The target is a nucleotidyltransferase-like protein from Nocardiaceae.

Target sequence: MIPAFDDATGYIPPGRYSCTLQEVQDRLVLADEFTTSYTRNPLFAGLLTYVAHWQDTSDKLQSPSPLLRSFWIAGSFASSKVDPGDIDITPVIDGKLADEAHGKPGSKMIRKLTQHRDGIKQRYGLEVFPLRWYPVVQPHRADASLDGDQQAYLSDRGRLDDWWERCRIDGSDLPSIEGCDSRRGYLEVRL

Starting nanobody (VHH), numbered sequentially along the chain: EVQLVESGGGLVQPGGSLTLSCAASGFTVSDYVDAWYRQAPGKKRELVAYIVGKRLRLYMDSVKGRFTISRDNAKNSVYLQMNSLRAEDTAVYYCAKPPLGIHEGSGDNYYYWGQGTLVTVSS

The predicted pose of the binder on its target:
Amino acid sequence: MIPAFDDATGYIPPGRYSCTLQEVQDRLVLADEFTTSYTRNPLFAGLLTYVAHWQDTSDKLQSPSPLLRSFWIAGSFASSKVDPGDIDITPVIDGKLADEAHGKPGSKMIRKLTQHRDGIKQRYGLEVFPLRWYPVVQPHRADASLDGDQQAYLSDRGRLDDWWERCRIDGSDLPSIEGCDSRRGYLEVRL
Amino acid sequence: EVQLVESGGGLVQPGGSLTLSCAASGFTVSDYVDAWYRQAPGKKRELVAYIVGKRLRLYMDSVKGRFTISRDNAKNSVYLQMNSLRAEDTAVYYCAKPPLGIHEGSGDNYYYWGQGTLVTVSS
């Protein structure tokens, strides 16, 4: 469930909140406070198309389960801002399935959906920061023997979780120590 | 030239049913998104339903469980099955194909729209 925006800041509280794509539509696109928005409908249509292209890619590759497991929505789209310019998104991709798809017909679409940031922004209205998911059975153990993919997954998950809870300091484009505080939350959209 | 033509509107009693159709002509476009919108008198045009790709369908809250969007690619057509109709469903219904991506300063102007078909739900 998507929490309420704080009246003073316009942000949801710090944290990662699980929701459905239907809840995103209802709360972040169709809600009464966004009836004057000229960007939220086109951005949401782009997001829907992005999800559909992942589904088509999984189908073309005959993947045993979806390549796109979920995605995170962050930034001003997940706030009370009436006209966000894009959707900040972390697609959570099944890393083993993506590795197994390498070289198969249709696999180039995985790169097009994760790595061509300017093209993705132009085509879908998304700013993409992908996360390749690899299963880690006991992530809480300090002595766990992790391979490079598992280490990268855990590291990247922590980096993106921390990054998505930040806001830019007013009037600054540059990262700063003052900007390290957790000041807002973000969404995990289950598919 | 792209044309979208809605049909199937009419007068129906509360609790009744209608099927709206939207025929696309003028080109074949690889497009994963089709939508139905509606506009009641004196109100803004509002989204009713999306159909995206093979299996993703989203509805506005007030029509969930009553309306079903579907697509027949062989007929190049999109449908809206409307059941358990209520007076508040009275509107002109439009089919639309939203654009992919964003152009600054433009909202609804990115969509291809039909001329609309009127649905009146009245006793």

All structures and binding outcomes described here are computed predictions, and none has been measured.

In the first trial, the binder mutation L58N seems to diminish predicted affinity greatly. L58, in CDR2, nestles against target L21, Q22, F44 and L48, a largely hydrophobic patch of helical surface. With asparagine there, the binder cannot be placed reliably on the target. The two side chains are similar in size, so the likely problem is a polar amide facing nonpolar neighbours. The starting design remains the running best.

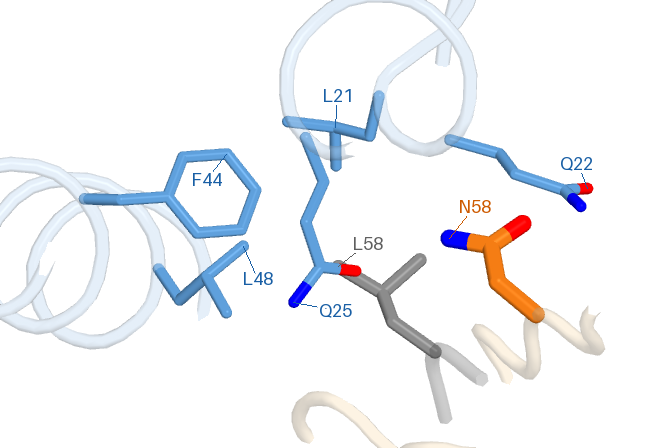
Binder mutation L58N, with the old side chain in gray, the new one in orange, and target L21, Q22, Q25, F44 and L48 in blue. Dashes in these pictures mark polar contacts in a single prediction; the description keeps to bonds found in a majority of the models.

Set against the running best, the L58T variant is predicted to bind far more weakly. Again no dependable bound arrangement emerges. Threonine is shorter than leucine and carries a hydroxyl, and the two results together suggest that the patch around target F44 and L48 needs a fully nonpolar partner with enough reach. Leucine stays.

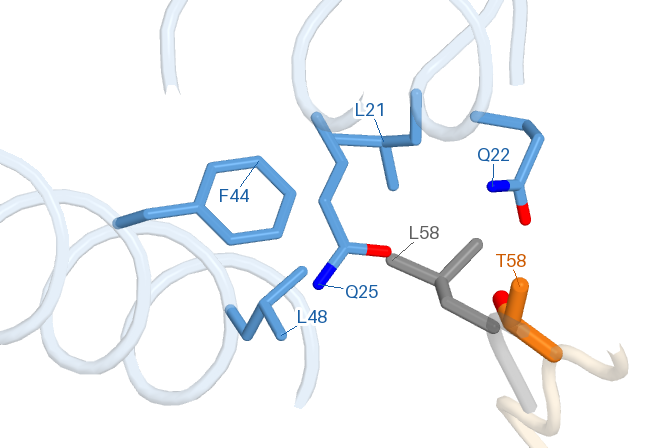
Binder mutation L58T beside target L21, Q22, Q25, F44 and L48.

With L56I, modelled binding improves relative to the running best. Leucine at this CDR2 position touches target L21 and V51, whereas isoleucine keeps V51 and gives up L21. Moving the branch closer to the backbone may give a better fit while preserving hydrophobic character, though the contacts alone do not explain the gain. L56I is carried forward.

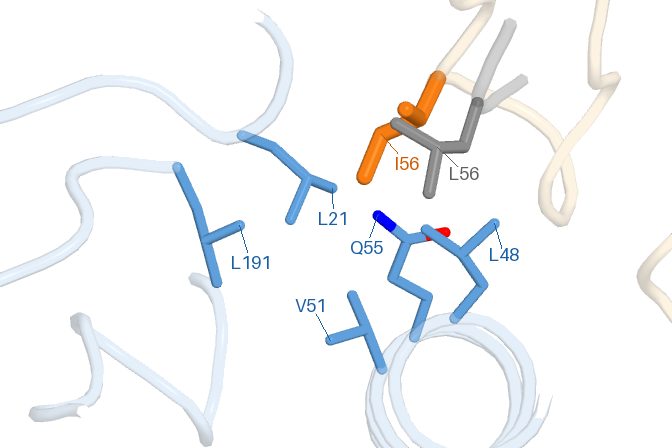
Binder mutation L56I among target L21, L48, V51, Q55 and L191.

Predicted binding by the E104R variant resembles that of the running best. Neither glutamate nor arginine at this CDR3 position holds a lasting contact with the target, which may be why reversing the charge matters so little. Nearby, binder H103 meets target Q122, while binder L100 and I102 lose touch with target T49 and L43, respectively. The mutation is not kept.

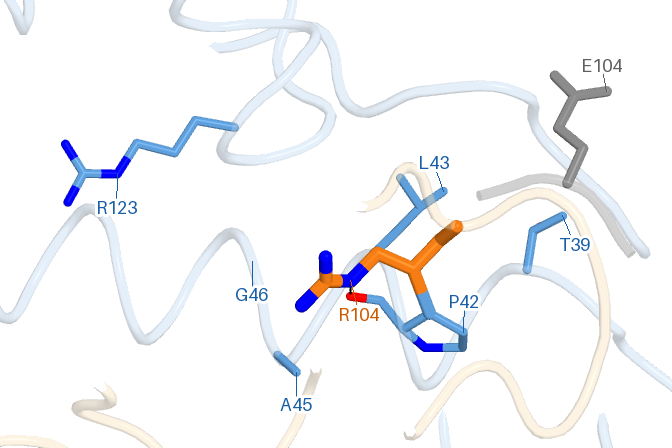
Binder mutation E104R, with the old binder laid onto the new pose, near target T39, P42, L43, A45, G46 and R123.

The computation for Y50H gives essentially unaltered binding to the target. The CDR2 tyrosine lies against target F44 and L48, and histidine preserves those contacts while adding a hydrogen bond to target Q25. Elsewhere, binder Y110 reaches target P42 and binder L100 leaves target T49. Either ring appears to serve, with the new bond perhaps only making up for a smaller nonpolar surface. Tyrosine is retained.

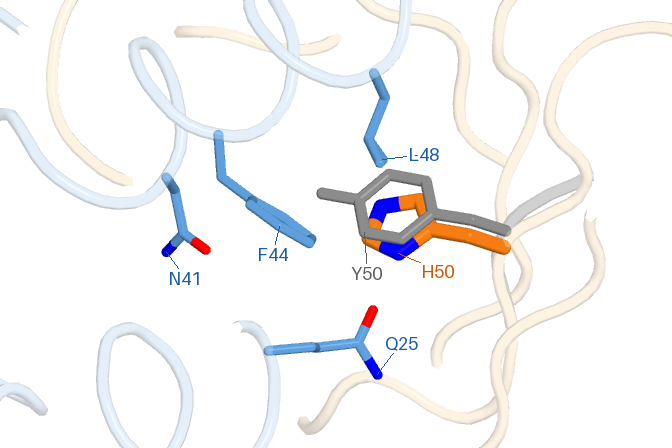
Binder mutation Y50H with target Q25, N41, F44 and L48.

With G105V, predicted binding stays put. The CDR3 glycine only grazes target Y38, while valine rests on target P42. Binder H103 also gains contact with target Q122, but binder L100 parts from target T49. These gains and losses may cancel, and the running best is unchanged.

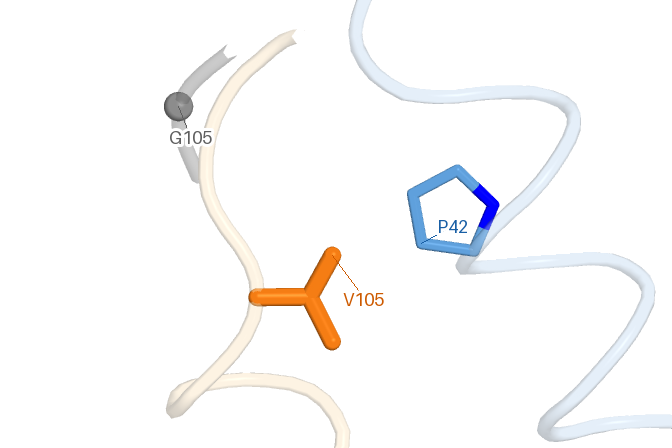
Binder mutation G105V near target P42, with the old binder superimposed on the new pose.

Y59E seems to diminish modelled affinity. This CDR2 residue makes backbone hydrogen bonds to target Q22 and Q25, and with glutamate only the bond to Q22 survives. New contacts from binder H103, to the backbone of target Q122 and against target R123, do not make up the difference. A side chain can influence where its backbone lies, so tyrosine may help hold this stretch in position for bonding. The mutation is dropped.

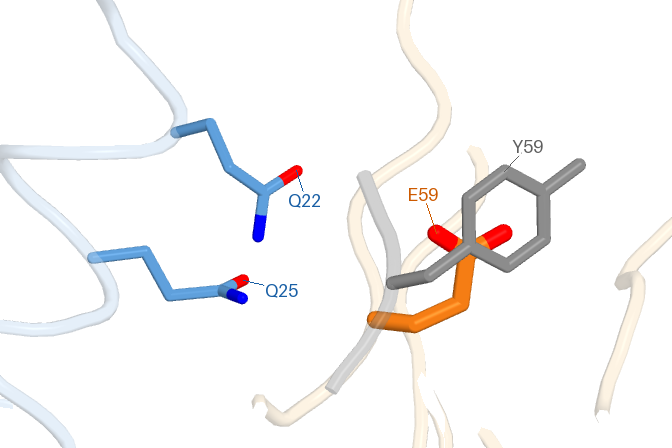
Binder mutation Y59E next to target Q22 and Q25.

The G105D variant and the running best are expected to bind about equally. Glycine's glancing contact with target Y38 gives way to an aspartate with no regular partner on the target. Since glycine, valine and aspartate all fare alike, this position probably contributes little to recognition. Glycine remains.

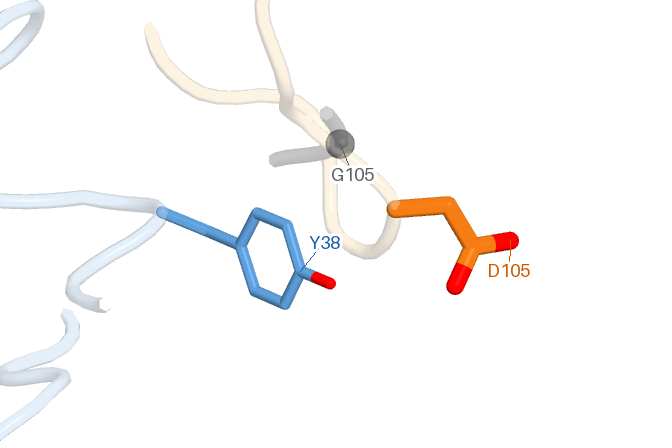
Binder mutation G105D and target Y38.

For Y32K, computed binding persists much as in the running best. In that design the CDR1 tyrosine leans on target H53. Lysine lies along target A52 and H53 and forms a salt bridge with target D56, while binder Y110 picks up target P42. An exposed ion pair often does little more than repay the cost of displacing water from its charges, which could explain the level result. Y32K is not adopted.

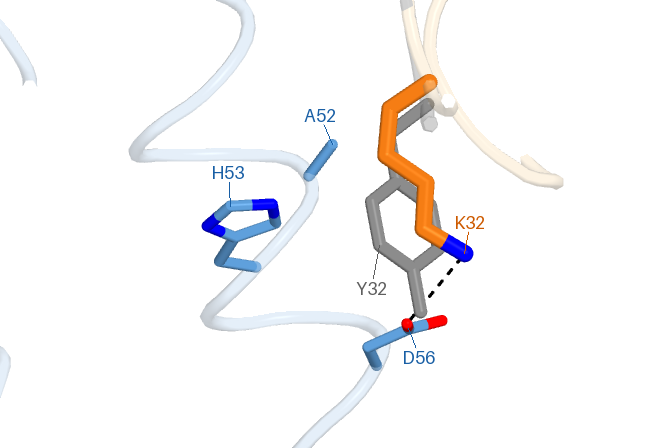
Binder mutation Y32K alongside target A52, H53 and D56.

Modelled binding by the K54N variant is close to that of the running best. The CDR2 lysine forms a salt bridge with target D59, and asparagine puts no persistent contact in its place. The bridge thus appears dispensable, possibly because binder R55 can pair with the same aspartate. Lysine stays in the design.

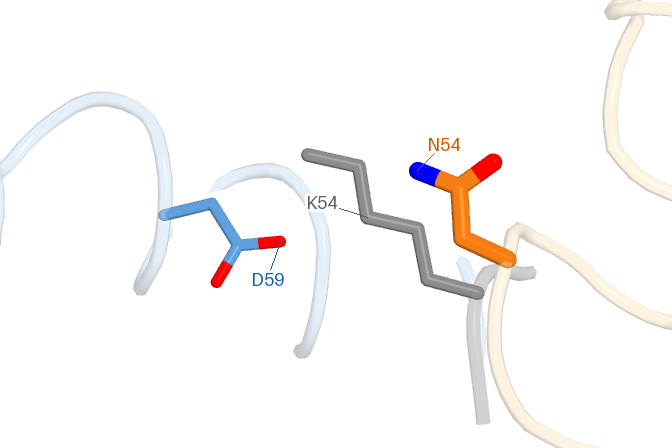
Binder mutation K54N and target D59.

The computed result for L100V is tighter binding to the target. Leucine at this CDR3 position contacts target T49, whereas the shorter valine sits on target A45, which binder P98 no longer touches. Next door, binder G101 gains a backbone-to-backbone hydrogen bond with target P42. A plausible reading is that the smaller side chain lets the loop settle against the target helix, where A45 and G46 present little bulk, bringing the main chains within bonding distance. L100V joins L56I in the running best.

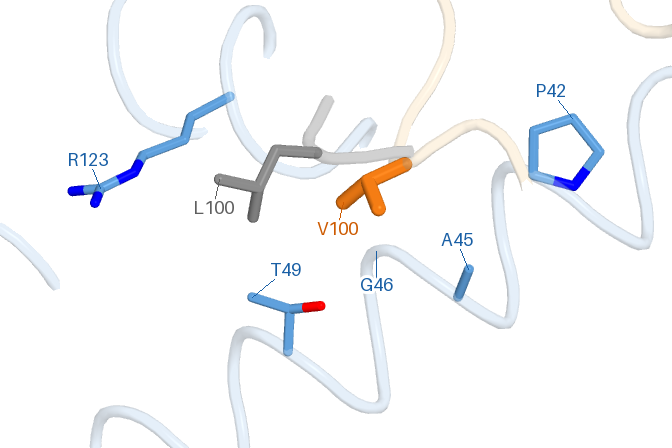
Binder mutation L100V with target P42, A45, G46, T49 and R123.

With V52I, predicted binding goes down sharply. Both valine and isoleucine at this CDR2 position press against target L48, so the contacts offer no direct explanation. Isoleucine is larger by one methylene group, and the site may simply be too snug to take it. Valine is retained.

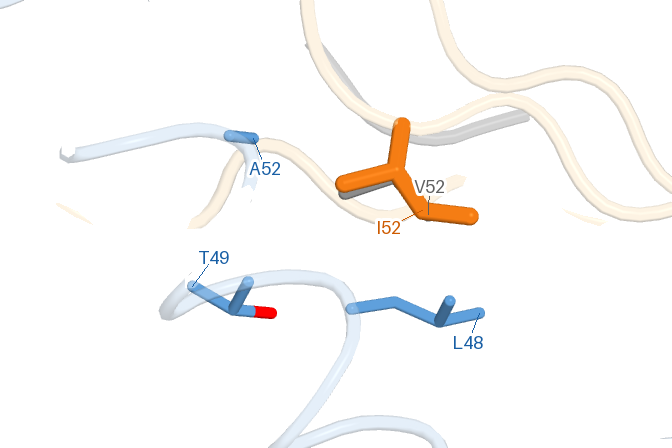
Binder mutation V52I beside target L48, T49 and A52.

D34M seems to enhance computed affinity. Neither aspartate nor methionine at this CDR1 position engages the target consistently, so the contacts do not account for the gain. The effect may be indirect, with a nonpolar side chain supporting the neighbouring binder loops better than a charged one does. D34M is added to the running best.

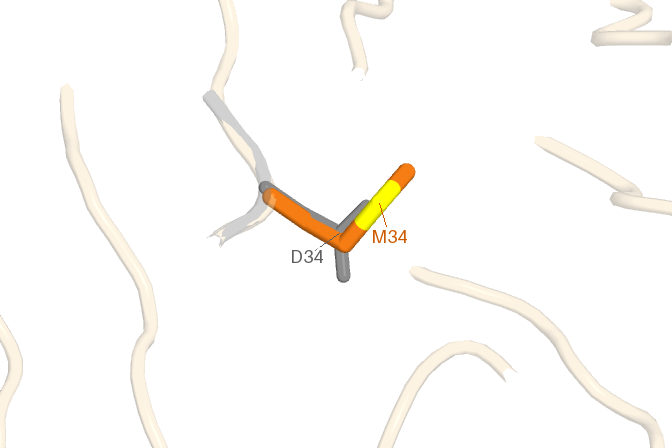
Binder mutation D34M, with no target residue close enough to be drawn.

Compared with the running best, the G101L variant is predicted to bind much more weakly. The main-chain hydrogen bond between the CDR3 glycine and target P42 disappears, and leucine merely brushes target P42, Q122 and G125. The disturbance spreads along the loop: binder V100 loses target A45, and binder I102 loses target T39 and L43. A bulky side chain here probably levers the loop away from the helix. Glycine is kept.

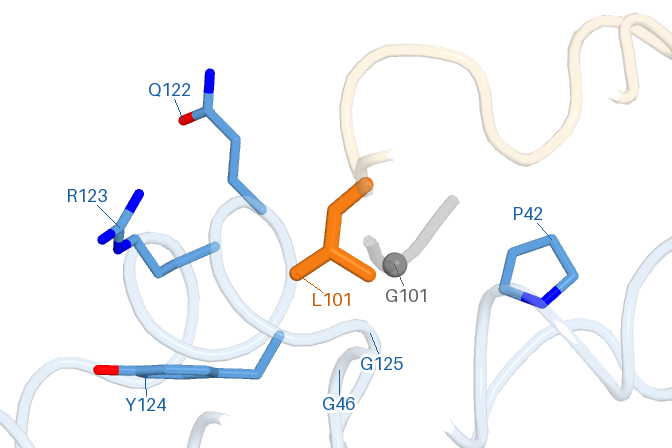
Binder mutation G101L among target P42, G46, Q122, R123, Y124 and G125.

For G101W, modelled binding deteriorates severely relative to the running best. Tryptophan does find partners in target L43, Y124 and G125. However, the hydrogen bond to target P42 is again lost, as are the contacts of binder V100 with target A45 and binder I102 with target T39. The new aromatic packing appears to be a poor substitute for the close approach that glycine allows, and the mutation is set aside.

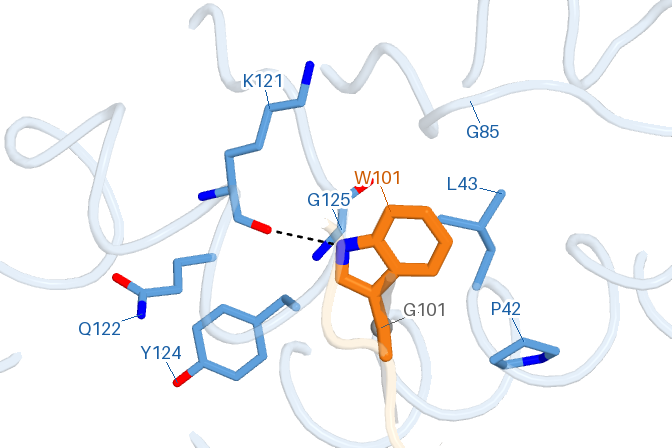
Binder mutation G101W among target P42, L43, G85, K121, Q122, Y124 and G125.

The best design of the series is D34M+L56I+L100V, which is predicted to bind far better than the start and has a confidently modelled interface.

Final sequence: EVQLVESGGGLVQPGGSLTLSCAASGFTVSDYVMAWYRQAPGKKRELVAYIVGKRIRLYMDSVKGRFTISRDNAKNSVYLQMNSLRAEDTAVYYCAKPPVGIHEGSGDNYYYWGQGTLVTVSS

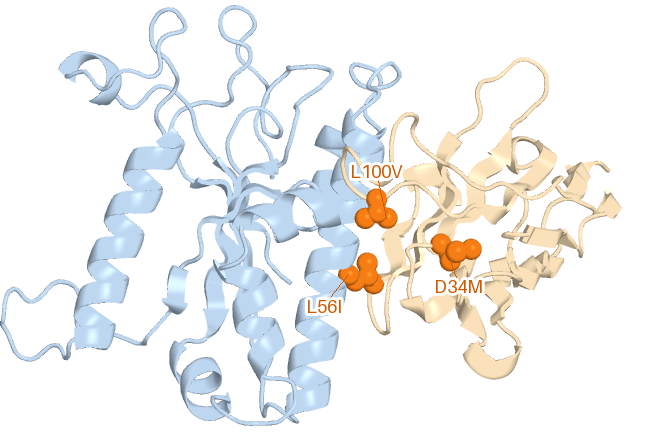
The whole final complex, with the target in pale blue, the binder in pale orange, and the side chains changed by D34M+L56I+L100V as orange spheres.

The predictions favor a binder that covers the target's helical patch of L21, F44, L48 and V51 with closely fitted, mostly nonpolar CDR2 side chains. On the binder, that means leucine at 58, valine at 52, isoleucine at 56, and a ring at 50, either tyrosine or histidine. Tyrosine is preferred to glutamate at binder position 59, where backbone hydrogen bonds reach target Q22 and Q25. In CDR3 they favor a compact V100, a glycine at 101 to bond with the backbone of target P42, and an arrangement that keeps binder I102 against target T39, P42 and L43. Away from direct contact, methionine is preferred to aspartate at binder position 34.

The changes to avoid in the binder are small polar residues at 58, extra bulk at 52, glutamate at 59 and large side chains at 101. Altering the charge at binder positions 32, 54, 104 or 105 makes little predicted difference, so this target appears to reward nonpolar fit and close backbone approach more than additional salt bridges.